Q: What is the target?

A: It is a cadherin domain of human protocadherin gamma-A1, and the binder is a nanobody. The site spans several of the domain's strands and nearby loops.

Q: Here is the target sequence: TQAQYHINVPENVPLGTQLLMVNATDPDEGANGEVTYSFHNVDHRVAQIFRLDSYTGEISNKEPLDFEEYKMYSMEVQAQDGAGLMAKVKVLIKVLDVNDNAPEV

And here is the starting nanobody: QVQLVESGGGLVQPGGSLRLSCAASGSSFSVHSEGWYRQAPGEQRESVASMFNYKHIRYADSVKGRFTISRDNAKNTVALQMNSLKPEDTAVYYCHAIILEDGIKNFYWGQGTQVTVSS

Co-folded model of the target and the binder:
Amino acid sequence: TQAQYHINVPENVPLGTQLLMVNATDPDEGANGEVTYSFHNVDHRVAQIFRLDSYTGEISNKEPLDFEEYKMYSMEVQAQDGAGLMAKVKVLIKVLDVNDNAPEV
Amino acid sequence: QVQLVESGGGLVQPGGSLRLSCAASGSSFSVHSEGWYRQAPGEQRESVASMFNYKHIRYADSVKGRFTISRDNAKNTVALQMNSLKPEDTAVYYCHAIILEDGIKNFYWGQGTQVTVSS
Repeated sequence: TQAQYHINVPENVPLGTQLLMVNATDPDEGANGEVTYSFHNVDHRVAQIFRLDSYTGEISNKEPLDFEEYKMYSMEVQAQDGAGLMAKVKVLIKVLDVNDNAPEV
Repeated sequence: QVQLVESGGGLVQPGGSLRLSCAASGSSFSVHSEGWYRQAPGEQRESVASMFNYKHIRYADSVKGRFTISRDNAKNTVALQMNSLKPEDTAVYYCHAIILEDGIKNFYWGQGTQVTVSS
């Protein structure tokens, strides 16, 4: 069974907002140490907008989110341990429109 | 619907301490992330302290050793103890949380509380 992350994010979050921390750690990996995270099969636009910390699994935005550009981003994060074992998680980021009641901002 | 309400801000002298508190209304205890951001005039909002999955704590380098994030599960609150305050800590401080609701994580901000460290 593959882990999935679904998060709703307001489009007006600041640059560098910590959106979520994925965890695809192999439960039996204690002997081999660290896990490295990377994007797998991501669209070019996803790679421009989101940063993935290869050490911690944290995803943050490095560009503004824009509901008018995309309502939703889908990506796959791959974790690989020192033994070469791989796990994948799917991440769905839904962008929420916040223009409705933000007067004079 | 979850609402976050900050308290504990105010005016303090350099070297002083403040404790910020954030109460979540609603009954959710499934928190993916919680923490504190701040925004000084003319600057972008920046992360101060965060806690993922109740255990992975991160601090901005500028506050390490001075600020401590903690959680009170009985009160469903998260707090930021701020010691050795400096004028550059002056900002509006925002509580944030990412809370699991019906299988989906949702991002919440508080309204902010002003912290002013007078020189």

Where do they meet?

A: Mainly along target Y5 to P10 and V13 to M21, extending toward target E58. Numbering runs sequentially along each chain, not by an antibody scheme. Every structure and effect on binding described here is computed, not measured. Each variant is built on the best design so far, the incumbent, and compared with it.

Q: Does V31I leave binding intact?

A: Yes, predicted binding is essentially untouched. Neither side chain at this CDR1 position steadily contacts the target. Binder F107 gains packing against target I7, V9 and L19, without evident benefit. The starting design stays.

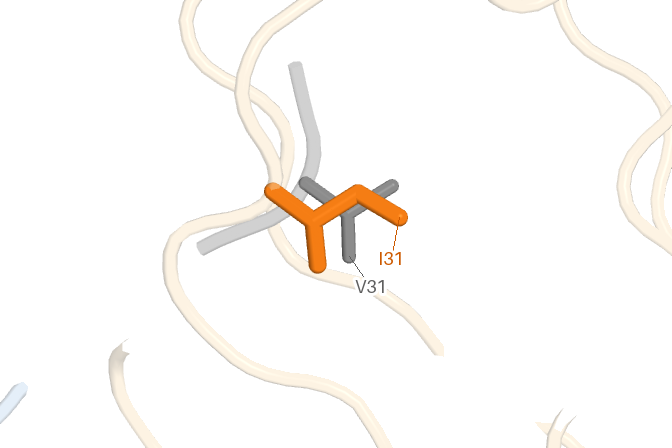
V31I, with no target residue near enough to draw; close-ups show old side chains in gray, new ones in orange and target residues in blue. These views use one predicted model apiece and draw its polar contacts as dashes; the discussion ignores those that don't recur across predictions.

Q: Does F107L leave the target bound more firmly?

A: Yes, more firmly in the prediction, and it becomes the incumbent. In CDR3, phenylalanine makes a backbone hydrogen bond with target N8 and rests against P10, V13 and T17. Leucine instead meets target I7, V9 and P10. The smaller hydrophobic side chain may sit more comfortably against this strand.

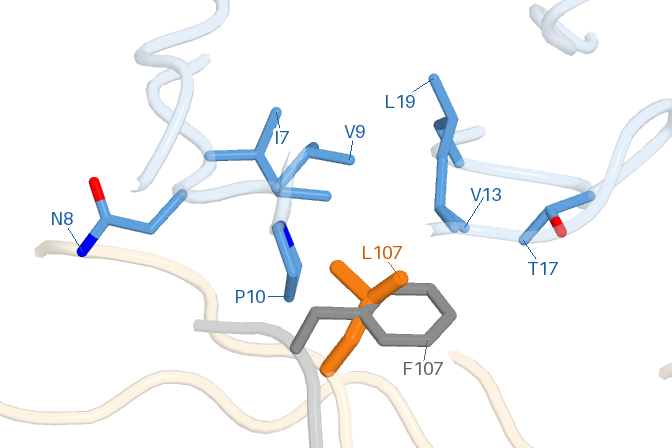
F107L among target I7 to P10, V13, T17 and L19.

Q: How would you tag K105Y: better, worse or tie?

A: Better, by a large predicted margin, and it is carried forward. This CDR3 position keeps its backbone bonds to target H6 and N8 and its packing on Y5 and I7, while tyrosine also reaches target L20. The ring probably covers this hydrophobic patch better than charged lysine, although binder I98 loses contact with target I7.

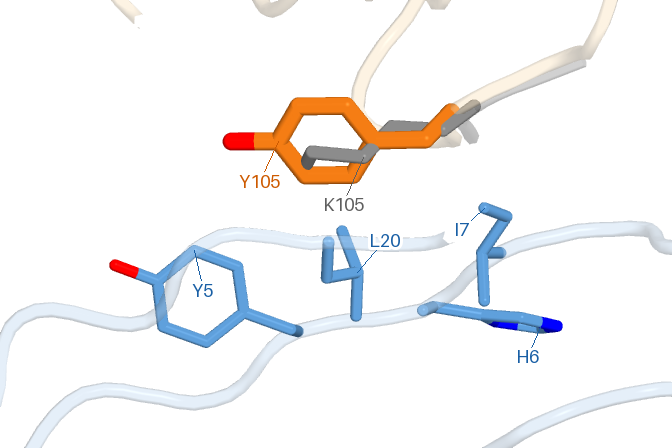
K105Y beside target Y5, H6, I7 and L20.

Q: Tighter or looser binding after I104P?

A: Looser, as modelled, so I104 stays. Isoleucine lies against target H6, and proline touches both H6 and N8. The contacts don't explain the loss, but proline may constrain the backbone just where CDR3 pairs with the target strand.

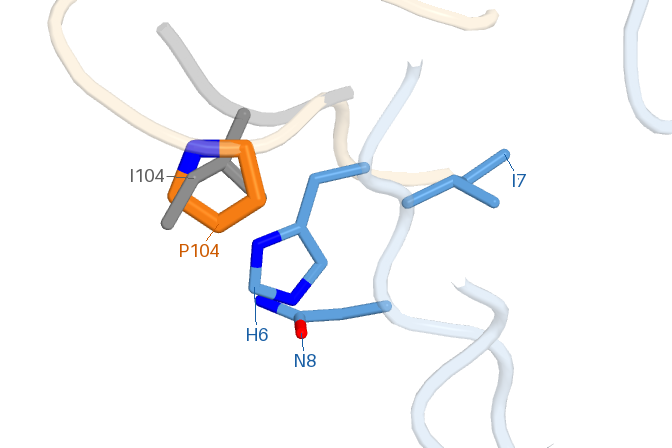
I104P beside target H6, I7 and N8.

Q: Is it correct that S33K+Y54E+L107F outperforms the incumbent?

A: No, predicted performance is on par, so the incumbent stays. K33 in CDR1 gains a hydrogen bond to the target Q18 backbone, while position 54 in CDR2 remains out of contact. F107 spreads from target I7 onto V9, P10, V13, T17 and L19. Meanwhile, framework Y37 and R45 lose their hold on target T17, Q18 and P14, so gains and losses may cancel.

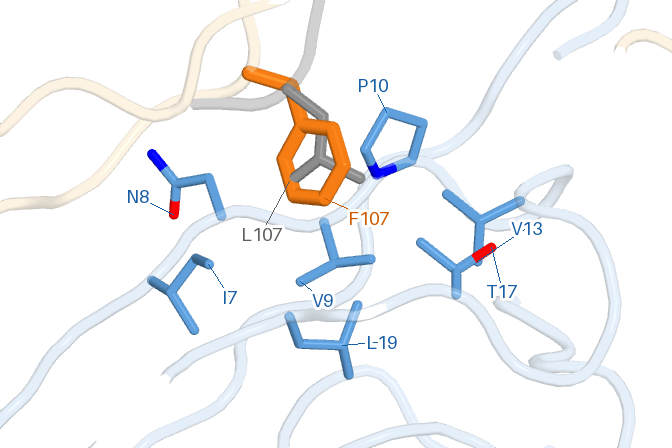
L107F among target I7 to P10, V13, T17 and L19.

Q: If we make S33K+E34S+Y54E, do we lose affinity?

A: No, we gain predicted affinity, and all three mutations join the incumbent. K33 again bonds to the target Q18 backbone, which serine does not, and the same framework contacts go. Binder positions 34 and 54 have no lasting contact before or after. This variant differs from the previous one at both 34 and 107, so no single mutation earns the credit.

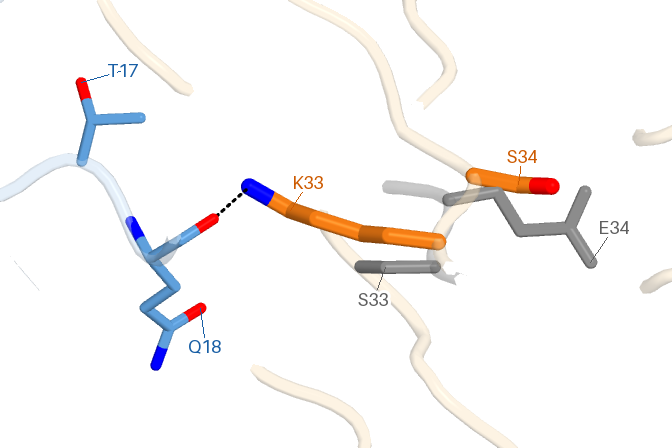
S33K+E34S near target T17 and Q18.

Q: Does Y105R leave binding intact?

A: No, it impairs predicted binding, so Y105 stays. Arginine preserves the backbone bonds and the contacts with target Y5 and I7, but misses L20, as lysine does. That supports the idea that this patch prefers a ring to a flexible, charged chain.

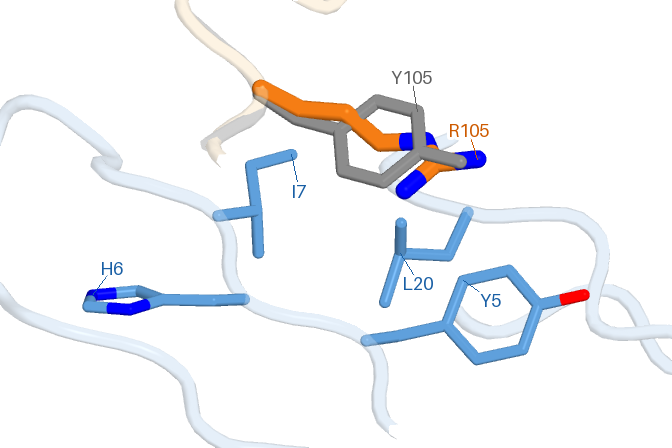
Y105R beside target Y5, H6, I7 and L20.

Q: I'm curious whether H32K+F52Y+I98G holds the target more firmly than the incumbent.

A: No, far less firmly in the prediction, and it is dropped. K32 loses histidine's packing on target L20 and M21 and its bond to the M21 backbone. G98 gives up target L19. In CDR2, Y52 adds a hydrogen bond to target E58 but leaves Q18. Binder Y105 also loses target L20, and binder R58 its salt bridge to target D53. Reduced hydrophobic coverage is a plausible cause, though no mutation is isolated.

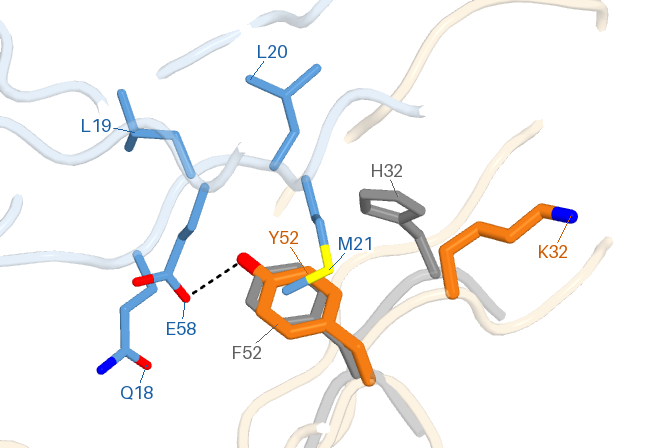
H32K+F52Y with target Q18 to M21 and E58.

Q: Better, worse or tie for F52L?

A: Far worse, as computed, so F52 stays. Phenylalanine spans target Q18, L20, M21 and E58, whereas leucine retains only M21. The nanobody shifts, and its R58 loses the bridge to target D53. Hydrophobicity alone seems insufficient here without the broad, flat ring.

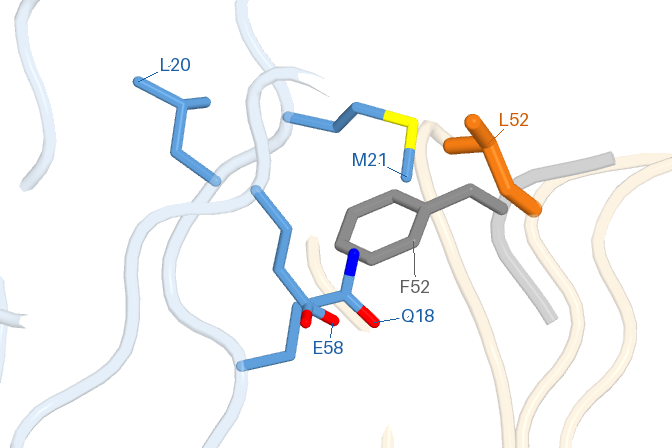
F52L with target Q18, L20, M21 and E58.

Q: Tighter or looser after I104Q+Y105T+L107F?

A: Much looser, by prediction, and it is discarded. The complex has no reliable modelled arrangement, so new contacts cannot be described. Removing the Y105 ring from target Y5, I7 and L20 is one suspect among three simultaneous changes.

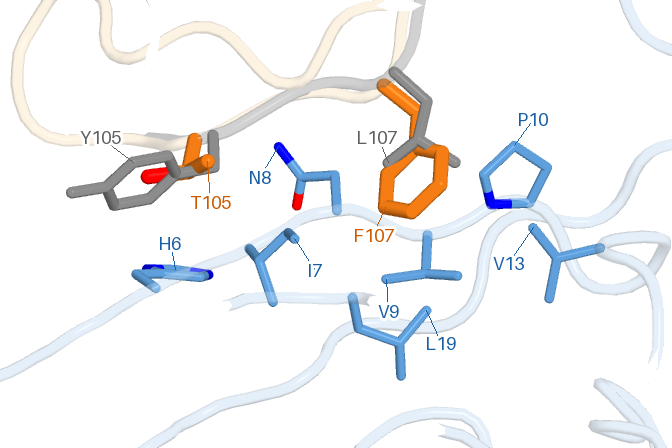
Y105T+L107F with target H6 to P10, V13 and L19.

Q: Is it fair to say that I98V+G103R+I104M outperforms the incumbent?

A: No, it is predicted to be on par and is not kept. Within CDR3, V98 only grazes target L19, where isoleucine packs, and position 103 still just brushes target H6. M104 extends from target H6 to I7 and N8, and framework Y37 picks up target P14 and T17. These gains may offset the shorter valine.

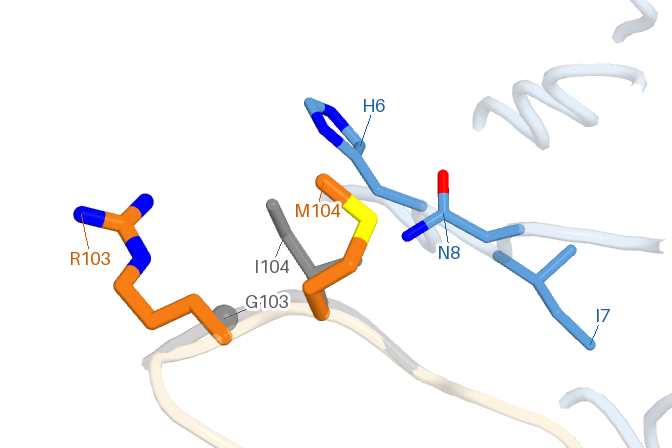
G103R+I104M beside target H6, I7 and N8.

Q: Does K33Y+F52V+R58Y cost us affinity?

A: Yes, predicted affinity falls sharply, and the incumbent stays. The variant cannot be placed on the target with confidence. It removes the lysine that bonds to target Q18, the F52 ring, and the arginine that pairs with acidic target D53 and E58. Their separate effects are unknown.

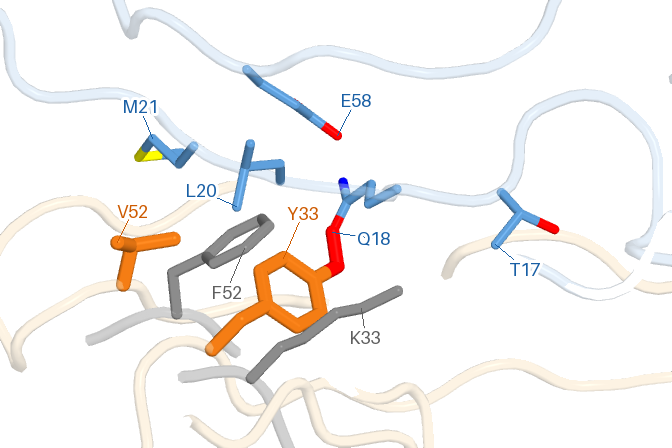
K33Y+F52V with target T17, Q18, L20, M21 and E58.

Q: Is binding intact after K33L?

A: Yes, essentially unchanged in the prediction, so K33 remains. Leucine trades the hydrogen bond to the target Q18 backbone for packing against that residue. Neither the bond nor the positive charge appears essential.

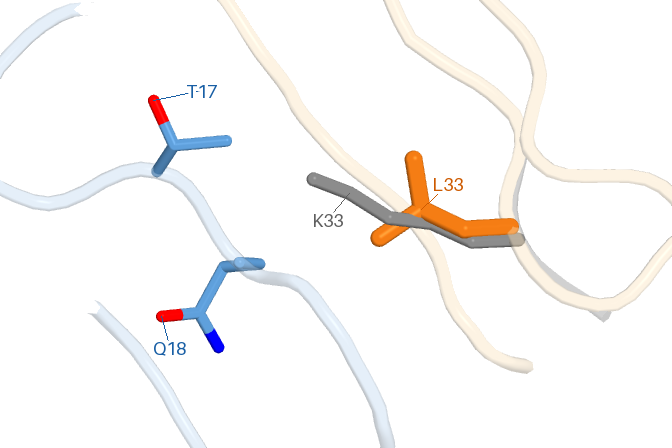
K33L near target T17 and Q18.

Q: Does N53S+I99L+D102R hold the target more firmly?

A: No, about as firmly, as modelled, and it is not adopted. Serine in CDR2 loses asparagine's glancing touch on target M21. CDR3 positions 99 and 102 have no stable contact either way, which may be why even a charge reversal is tolerated.

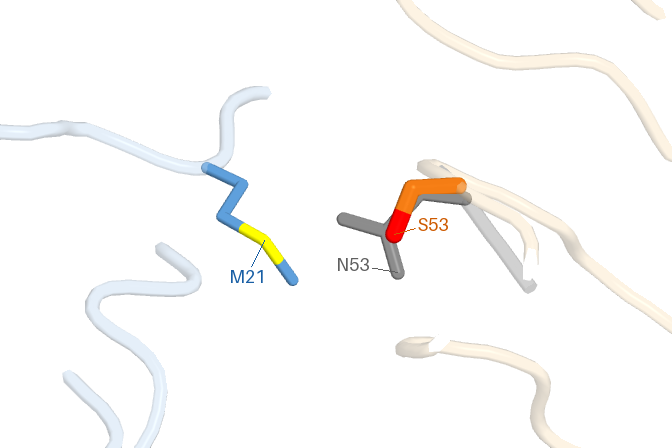
N53S near target M21.

Q: Which tag fits N53A: better, worse or tie?

A: Worse, by prediction, so N53 stays. Alanine loses the faint contact with target M21, but so does serine in the previous variant, making that an unlikely cause. The effect may be indirect: binder F52 and H56 lose packing on target E58 and T56 respectively, and binder R58 approaches the like-charged target R51.

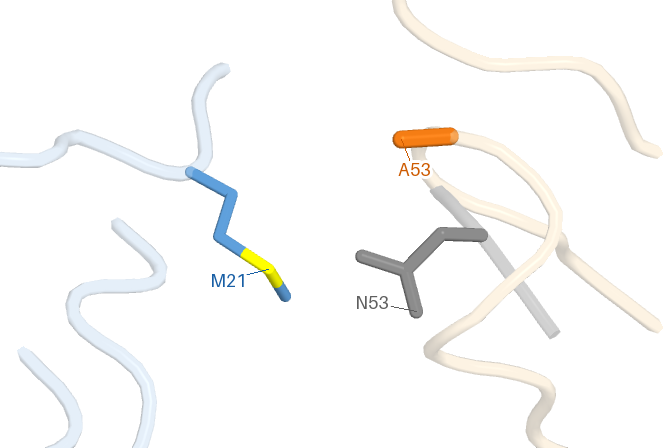
N53A near target M21.

Q: Tighter or looser with K33H+I98V+N106D?

A: Looser, as computed, and it is set aside. H33 keeps the bond to target Q18 and adds packing on L19, which binder V98 now only skims. D106 keeps asparagine's hydrogen bond to target N8 and also packs against it. Framework R45 and W109 gain target P14. These contacts don't readily explain the decline.

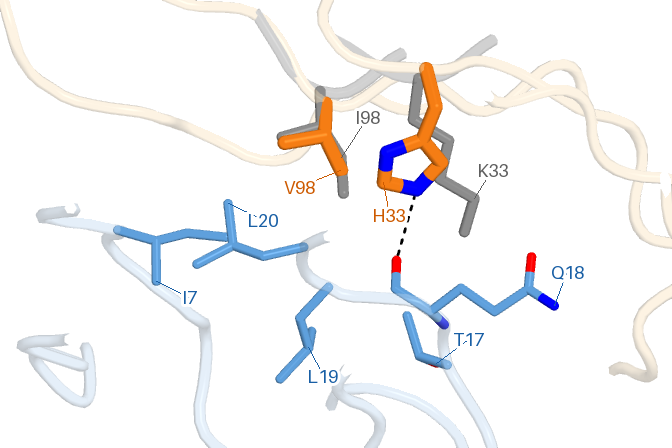
K33H+I98V with target I7 and T17 to L20.

Q: Is it correct that Y105V outperforms the incumbent?

A: No, it is predicted to underperform badly, and Y105 stays. No dependable binding geometry emerges. Valine is probably too short to span target Y5, I7 and L20, whereas the longer lysine and arginine at least reach the first two.

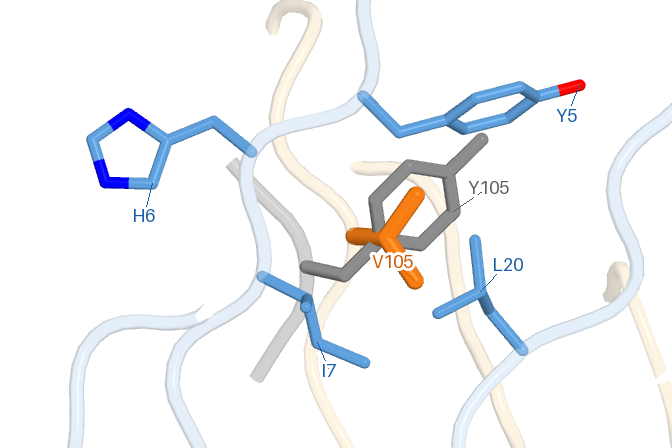
Y105V with target Y5, H6, I7 and L20.

Q: If we make F52R+R58G+G103F, do we lose affinity?

A: Yes, expected affinity drops steeply, and none is kept. R52 holds only target M21, G58 forfeits the salt bridges to target D53 and E58, and F103, like glycine, scarcely reaches target H6. The nanobody shifts and its H32 loses packing. A new bridge from binder K33 to target E58 apparently cannot compensate.

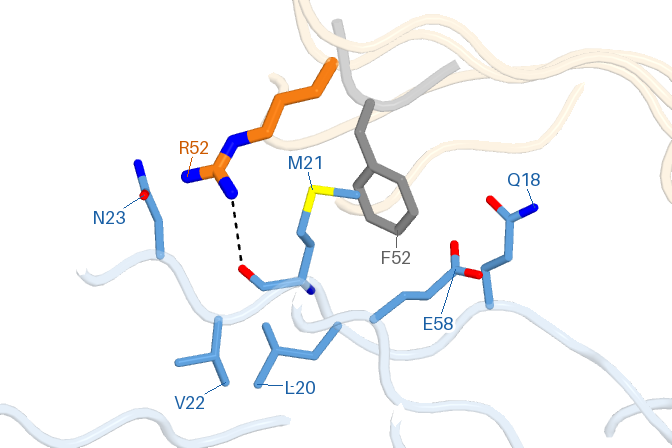
F52R with target Q18, L20 to N23 and E58.

Q: Does F52N+N106F+L107M leave binding intact?

A: No, it severely impairs predicted binding and is rejected. Its placement is too uncertain to read contacts from. It replaces the F52 ring with a small polar group, removes the side chain that bonds to target N8, and alters the one against target I7. Any of these could contribute.

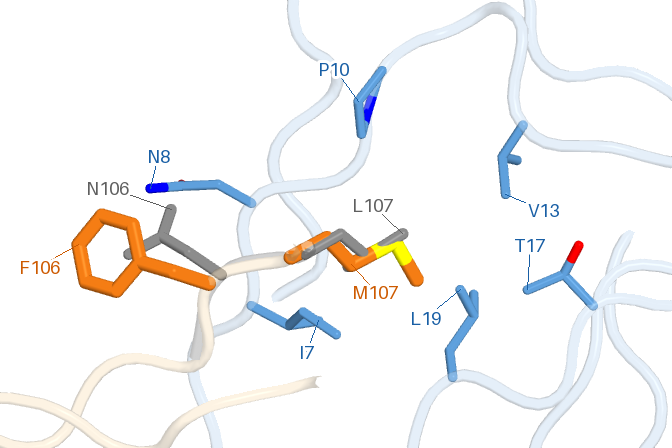
N106F+L107M, laid onto the incumbent's pose, with target I7, N8, P10, V13, T17 and L19.

Q: Which design is best overall?

A: The one carrying S33K+E34S+Y54E+K105Y+F107L. It is predicted to bind far better than the start, with a confidently modelled interface.

Its sequence is: QVQLVESGGGLVQPGGSLRLSCAASGSSFSVHKSGWYRQAPGEQRESVASMFNEKHIRYADSVKGRFTISRDNAKNTVALQMNSLKPEDTAVYYCHAIILEDGIYNLYWGQGTQVTVSS

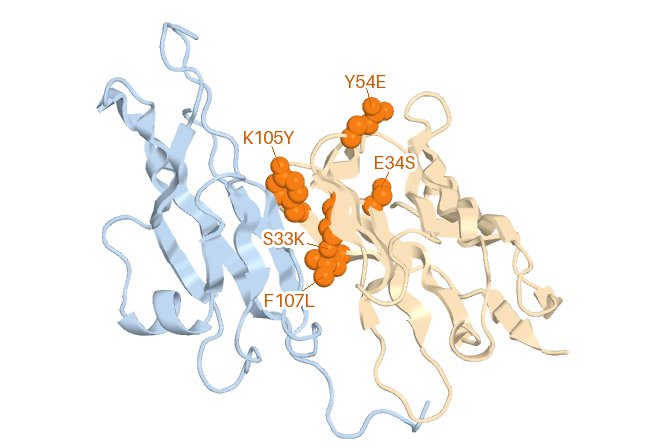
The whole final complex, with the target pale blue, the binder pale orange and side chains that differ from the start as orange spheres.

Q: What does this target want from a binder?

A: The predictions favor two aromatic anchors that both reach target L20: Y105, which covers target Y5 and I7, and F52, which covers target Q18 and M21. They favor a CDR3 backbone paired with target H6 and N8, and leucine over the starting phenylalanine at binder position 107.

Supporting roles are less certain, since they change only in combinations: binder H32 against target L20 and M21, hydrophobic I98 on target L19, polar N106 at target N8, and positive R58 facing target D53 and E58. Binder position 33 accepts lysine or leucine, and 31, 99 and 102 appear tolerant.

The predictions disfavor proline at binder position 104, alanine at 53 and, above all, exchanging the ring at 52 or 105 for a smaller or charged side chain.